User: What is the target?

Reply: It is a Bacillaceae protein of the class II aminoacyl-tRNA synthetase family, or possibly just one domain of it. The site combines a helical face, a neighbouring β-strand and several loops.

User: I have the target and a 90-residue minibinder.

Target: MEAMKMKKMDYQNVKGTQDYLPNAEVVRRDIRRKLEDVFIGYGCKPLETPILNYTELMASKYGGGAEILEEMYTLSDRGERELALRYDLTIPFAKVVAMNPSLKMPFKRYEIGKVFRDGPIKTGRFRKLHRVNGF

Starting binder: MYVSLYATDKKGFHLLDILKNNPDDEKLKKKLKKRKGKKLLLPFSVTEEELDEMFDKVENGDKTIDEVVENFDKNVKEFFDFIDEILSEV

A model of the two together, with the target as the first chain:
Amino acid sequence: MEAMKMKKMDYQNVKGTQDYLPNAEVVRRDIRRKLEDVFIGYGCKPLETPILNYTELMASKYGGGAEILEEMYTLSDRGERELALRYDLTIPFAKVVAMNPSLKMPFKRYEIGKVFRDGPIKTGRFRKLHRVNGF
Amino acid sequence: MYVSLYATDKKGFHLLDILKNNPDDEKLKKKLKKRKGKKLLLPFSVTEEELDEMFDKVENGDKTIDEVVENFDKNVKEFFDFIDEILSEV
């Protein structure tokens, strides 16, 4: 198929998202490091989980009702698998625990990361929502 | 921050998330005690939106970095103190 070229692209972020330029990002990372130090002081270890998950996992009833499911970003990959962007850090962590029954208990972990919800943008600032699991 | 204790199913995990939102529920506290010795998932984490909110308070001059971090430390301490209380009542 012959490509239709865009003659000009308007550069803008997706509504509700933001770039953090270096001066702001340096401050954000300082705060992040200090929060990590708090977690470490309580004996927590870092964990990194994928942003992409199977829709079935994220759509489980543990995820808390119709409202959140309507706000979940979903996509299909080239293999037509149904995927979703995580909307919290709780379900991905539960998956890790389920997949690793030999984990030493108690397993204290921390994760600071992005979560994604497709819904009304609070104050007009973020389309990606952040949530503290456990507050 | 997520803290994994002995809870072996999703109900235990969900129960702790509910308990954090309803800290005075004594019936729920009893359910947590029954699950001692099982994997117990404590869904405590910081999303980047919460980090951004902390940054906004600092940028706006509402709080210093130390004040934001001290408040966070207090919240984490209260959470772990609560969990210790529940588990010590076995």

How do they fit together?

Reply: The structures and the direction of each binding change all come from computation, with no measurement to confirm them. The binder's third strand runs beside the target strand containing E111, while its second and third helices cover the target's helical face from A24 to Y42. Each swap is made in the binder and compared with the baseline, the best design so far.

User: What does E49P/F72Y do?

Reply: It is predicted to be harmful, so the starting design remains the baseline. Binder P49 gains contact with target V115, but Y72 keeps only target L35 and F39, losing V38. The binder shifts, and its V76 and K77 lose contacts along the same target helix. A hydroxyl may suit this greasy patch poorly, though the proline could also be responsible.

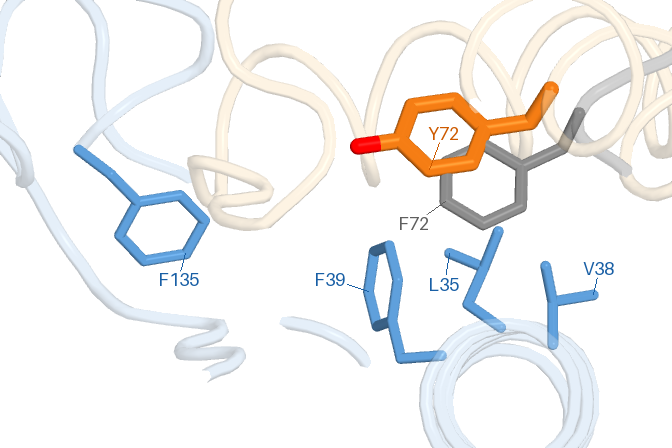
F72Y beside target L35, V38, F39 and F135, with the old side chain gray, the new one orange and target residues blue. Dashes in these pictures mark polar contacts in a single prediction; some don't hold up in repeat predictions, and the text doesn't count them.

User: And D52N?

Reply: Computed binding goes up, making this the new baseline. Binder D52 has a hydrogen bond to target Y20 and a salt bridge with R28, whereas N52 hydrogen-bonds to both and still rests against Y20. A neutral amide may be cheaper to shield from water than a carboxylate, although the binder also moves.

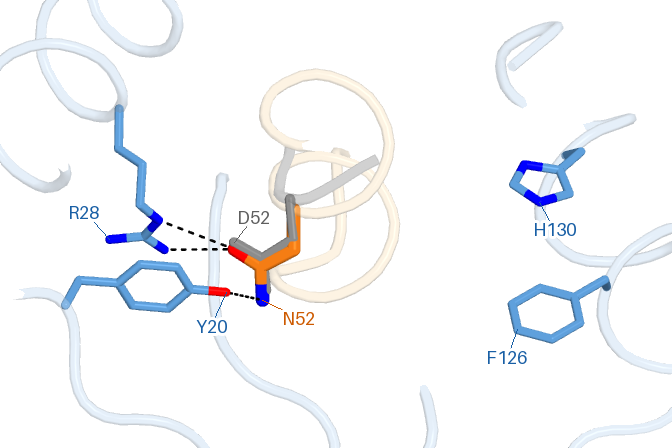
D52N with target Y20, R28, F126 and H130.

User: What about L5A/E48K/F80M?

Reply: That design is predicted to bind more weakly and is dropped. Binder E48 has a salt bridge with target R28, a backbone hydrogen bond with G113 and contact with K114, and K48 keeps none of them. Lysine is plausibly repelled by this positive patch. However, binder M80 also loses target K108, and A5 only grazes F107, so the cause is not isolated.

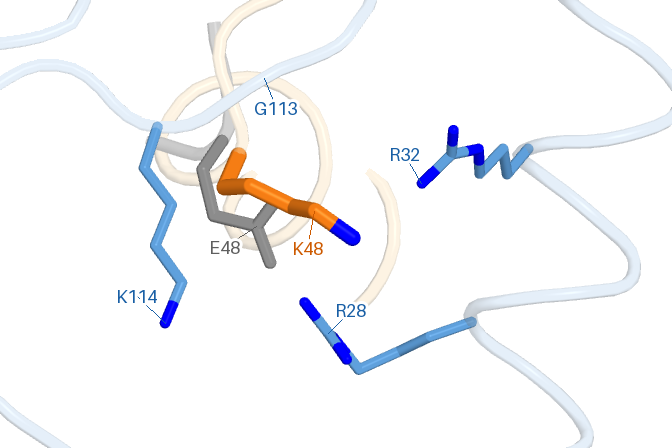
E48K with target R28, R32, G113 and K114.

User: How does Y6F/L41A fare?

Reply: It is expected to reduce affinity, so the baseline stands. Binder L41 lies against target F93, A94 and V97, which A41 does not reach here, and F6 only brushes F93, F107 and K108. The binder moves, and its F44 loses backbone hydrogen bonds to target R109 and E111. The loosened strand pairing may contribute, but neither swap can be blamed individually.

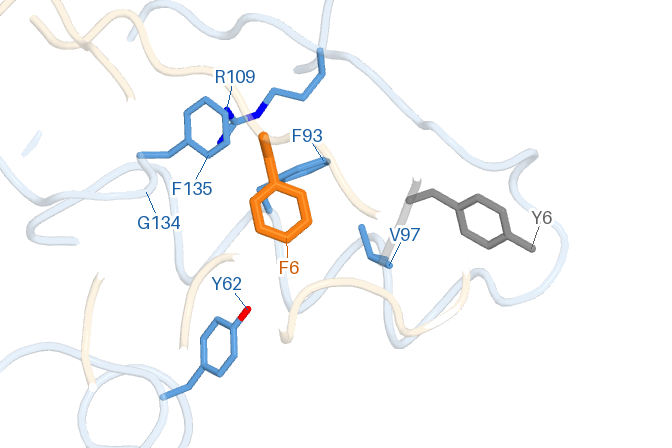
Y6F near target Y62, F93, V97, R109, G134 and F135, with the old binder overlaid on the new pose.

User: And D17S/K39Q/L41P?

Reply: Computed binding goes down, and the baseline is unchanged. The binder settles in a different pose, with Q39 off target M105, P41 off the F93 patch and S17 only just reaching M105. Proline lacks a backbone NH and fits poorly in strands, so it may disturb the binder's third strand.

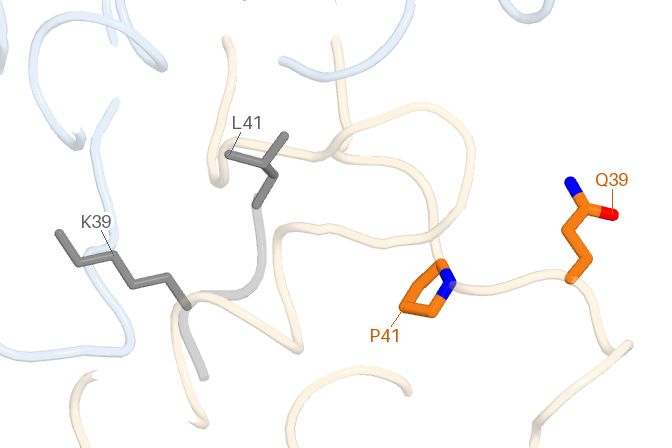
L41P and K39Q, with the old binder overlaid on the new pose and no target residue near enough to draw.

User: What happens with A7G/E50D?

Reply: The pair is predicted to be harmless, but brings no gain and is not kept. Binder position 7 has no lasting target contact either way, and E50 only skims target N133, so shortening it probably costs little.

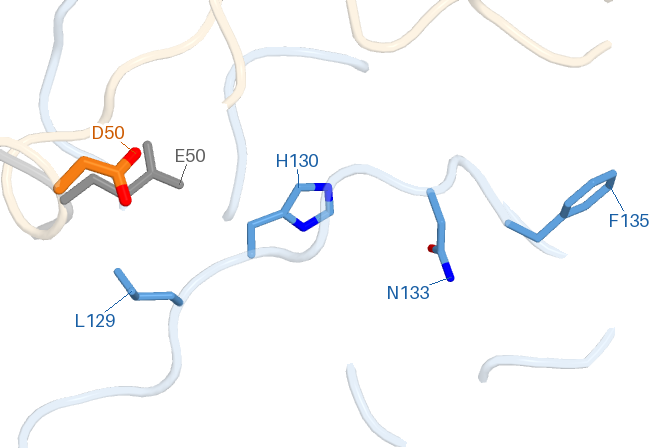
E50D with target L129, H130, N133 and F135.

User: How about L42K/E50Y/F72L?

Reply: Computed binding stays about level, as does the baseline. Binder K42 loses leucine's contact with target K108, while Y50 gains L35. Binder L72 gives up target F135 but retains L35, V38 and F39, suggesting that this patch can accept a nonaromatic hydrophobic side chain. Gains and losses may cancel.

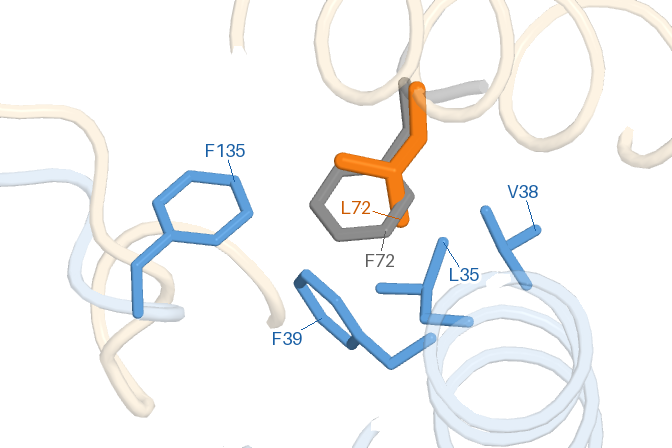
F72L with target L35, V38, F39 and F135.

User: What does L5F/L41E do?

Reply: It is expected to hurt and is discarded. Binder F5 finds target F39 and C44, but E41 leaves the F93, A94 and V97 patch and merely grazes R131. As the binder shifts, its F44 again loses backbone bonds to target R109 and E111. A charge probably suits that nonpolar patch badly, though the new phenylalanine could also drive the movement.

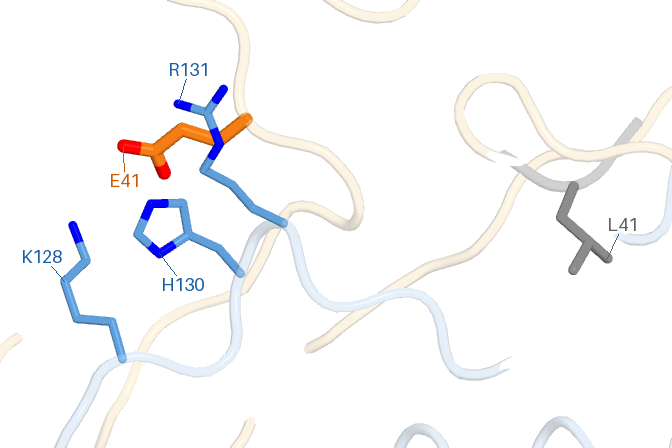
L41E near target K128, H130 and R131, with the old binder overlaid on the new pose.

User: And S45Q?

Reply: Predicted affinity is about the same, so it is not adopted. Binder S45 touches target L89; the longer glutamine keeps that contact and adds hydrogen bonds to T90 and R109. These may only replace bonds otherwise made with water.

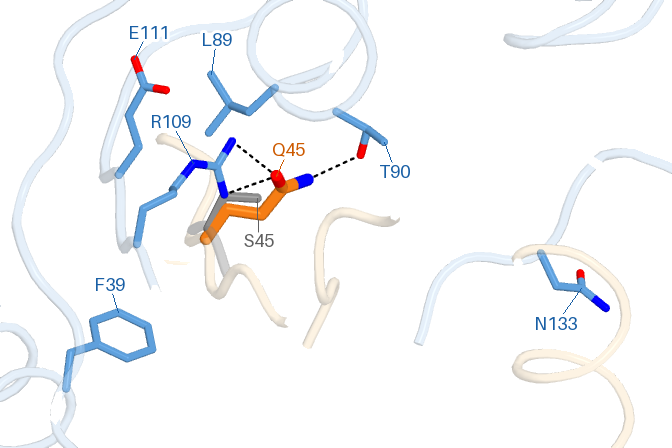
S45Q with target F39, L89, T90, R109, E111 and N133.

User: What about K39V/I65E?

Reply: It is expected neither to help nor to hurt, leaving the baseline in place. Binder V39 touches target M105 as lysine does. Binder E65 stays against target I31 and forms a salt bridge with K34, but also sits near the negative D30, so attraction and repulsion may offset each other. Binder F44 loses its backbone bond with target E111 without a net predicted cost.

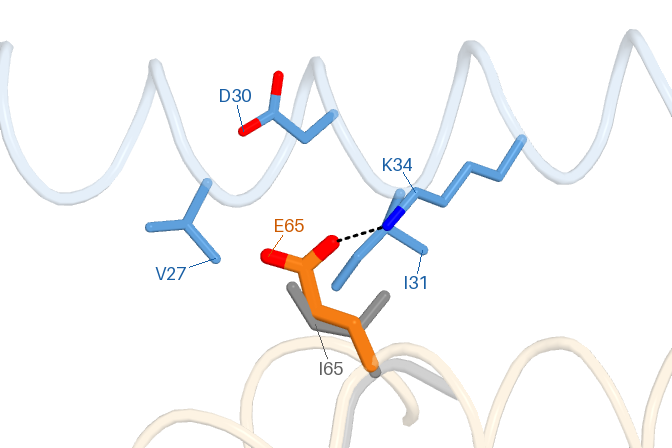
I65E with target V27, D30, I31 and K34.

User: How does Y6F/P43S/S45Q come out?

Reply: This design is predicted to bind more tightly and becomes the baseline. Binder F6 lies against target F93 and A94, where tyrosine has no stable contact. Binder S43 touches target F93 and hydrogen-bonds to R109, which proline hardly reaches, while Q45 hydrogen-bonds to T90. Removing proline may let the strand settle better. Since S45Q alone is neutral in the predictions, the gain seems to need one or both of the other swaps.

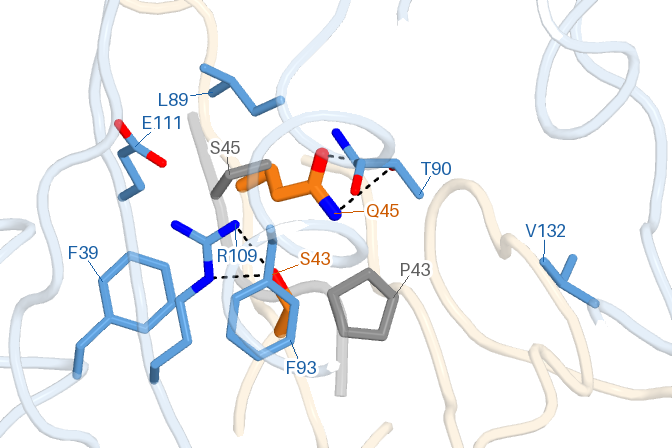
S45Q and P43S with target F39, L89, T90, F93, R109, E111 and V132.

User: And T47L/N52M?

Reply: Computed binding hardly changes, and the pair is not kept. Binder L47 adds target L89 to the existing V115 contact, while M52 gives up the hydrogen bonds to Y20 and R28. The extra hydrophobic contact may compensate, or those bonds may be worth little.

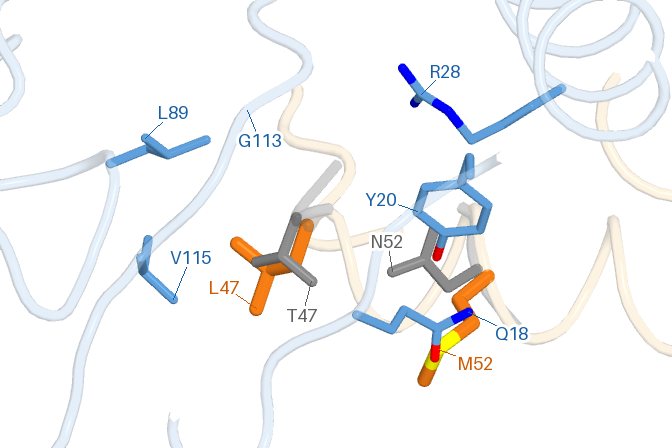
T47L and N52M with target Q18, Y20, R28, L89, G113 and V115.

User: What does S4T do?

Reply: It is predicted to be harmless, with no gain to carry forward. Binder S4 hydrogen-bonds to target T90, whereas threonine, with its added methyl, leans on F93 instead. The exchange appears roughly even.

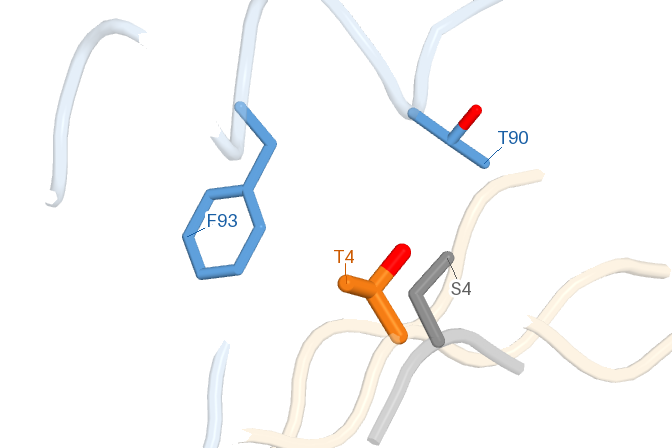
S4T with target T90 and F93.

User: How about F44Y/N52Y/M54K?

Reply: Computed binding goes down, so the baseline holds. Binder Y44 keeps the backbone pairing but loses target Y110, Y52 loses the hydrogen bonds to Y20 and R28, and K54 keeps L35 but loses I31. The design with M52 tolerates losing those bonds, so added polarity at the hydrophobic positions 44 and 54 is a plausible, unproven cause.

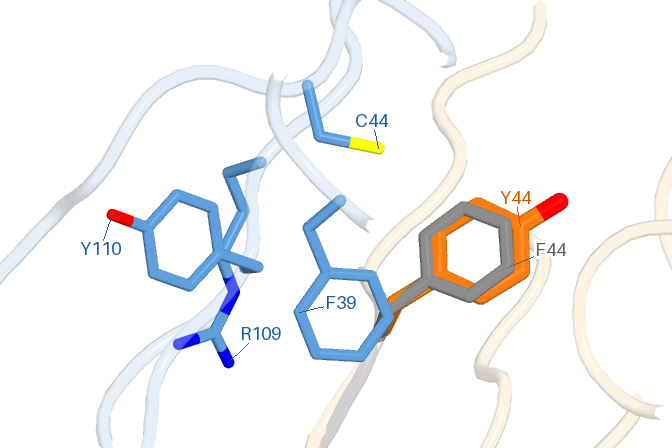
F44Y with target F39, C44, R109 and Y110.

User: And F13V/L41A?

Reply: It is expected to enhance affinity and takes over as the baseline. Binder V13 keeps target V97 and adds A98, while A41 trades V97 and F107 for F93 and retains M105. L41A also appears in an earlier design predicted to bind more weakly, so context seems to matter. With binder F6 and S43 now against target F93, smaller neighbours may fit more comfortably.

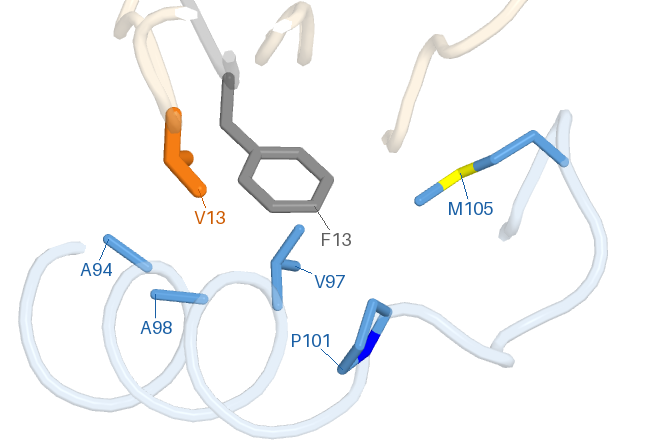
F13V with target A94, V97, A98, P101 and M105.

User: What about K39P/L40I/V46I?

Reply: Predicted binding is essentially unchanged, and the baseline stays. Binder P39 meets target M105 more fully than lysine does, and I40 preserves the backbone bond with F107. Binder I46 adds target L35 while keeping F39, I112 and the pairing with E111 and G113. The isoleucines suit a strand, which may explain the tolerance.

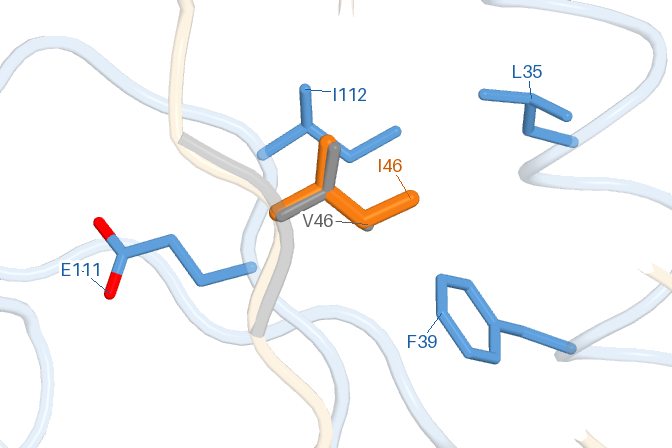
V46I with target L35, F39, E111 and I112.

User: And F79L/L87R?

Reply: These are predicted to be harmless but no better, so they are left out. Neither binder position holds a contact with the target before or after, consistent with the lack of change.

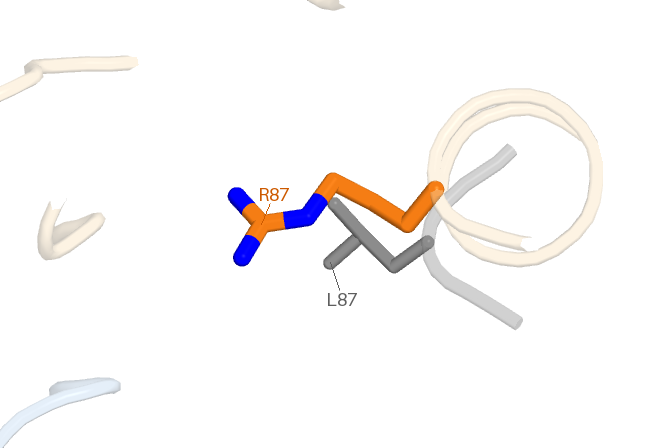
L87R, with no target residue near enough to draw.

User: Which design is best overall?

Reply: The one carrying Y6F/F13V/L41A/P43S/S45Q/D52N. It is predicted to bind far more tightly than the start, with a confidently modelled interface.

Final binder: MYVSLFATDKKGVHLLDILKNNPDDEKLKKKLKKRKGKKLALSFQVTEEELNEMFDKVENGDKTIDEVVENFDKNVKEFFDFIDEILSEV

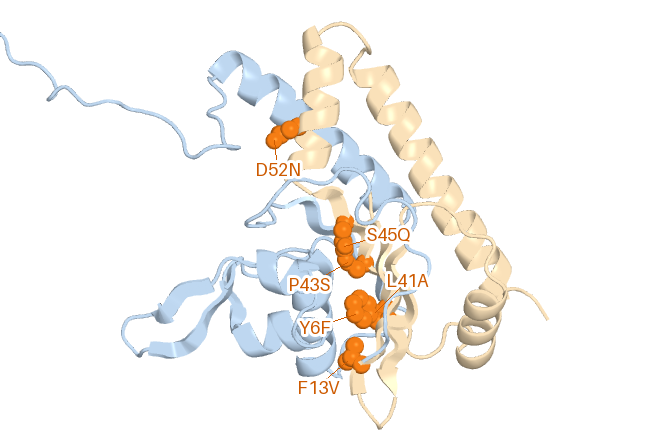
The final complex, with the target pale blue, the binder pale orange and side chains that differ from the start as orange spheres.

User: What does this target want from a binder?

Reply: The predictions favor a strand, binder positions 40 to 46, whose backbone pairs with target F107, R109, E111 and G113. Along it, hydrophobic binder F44 and V46 cover target F39, while polar S43 and Q45 reach R109 and T90. Around target F93, A94 and V97, they favor binder F6 together with the smaller V13 and A41.

Against the target's helical face, the favored side chains are mainly hydrophobic: binder L51, M54, F55, F72, V76 and F80. Near target R28, the predictions favor an acid at binder position 48 and asparagine over aspartate at 52.

Designs with lysine at binder position 48 or 54, tyrosine at 44 or 72, or proline or glutamate at 41 are all predicted to bind more weakly. These swaps are worth avoiding, though each comes with others and none is isolated as the cause.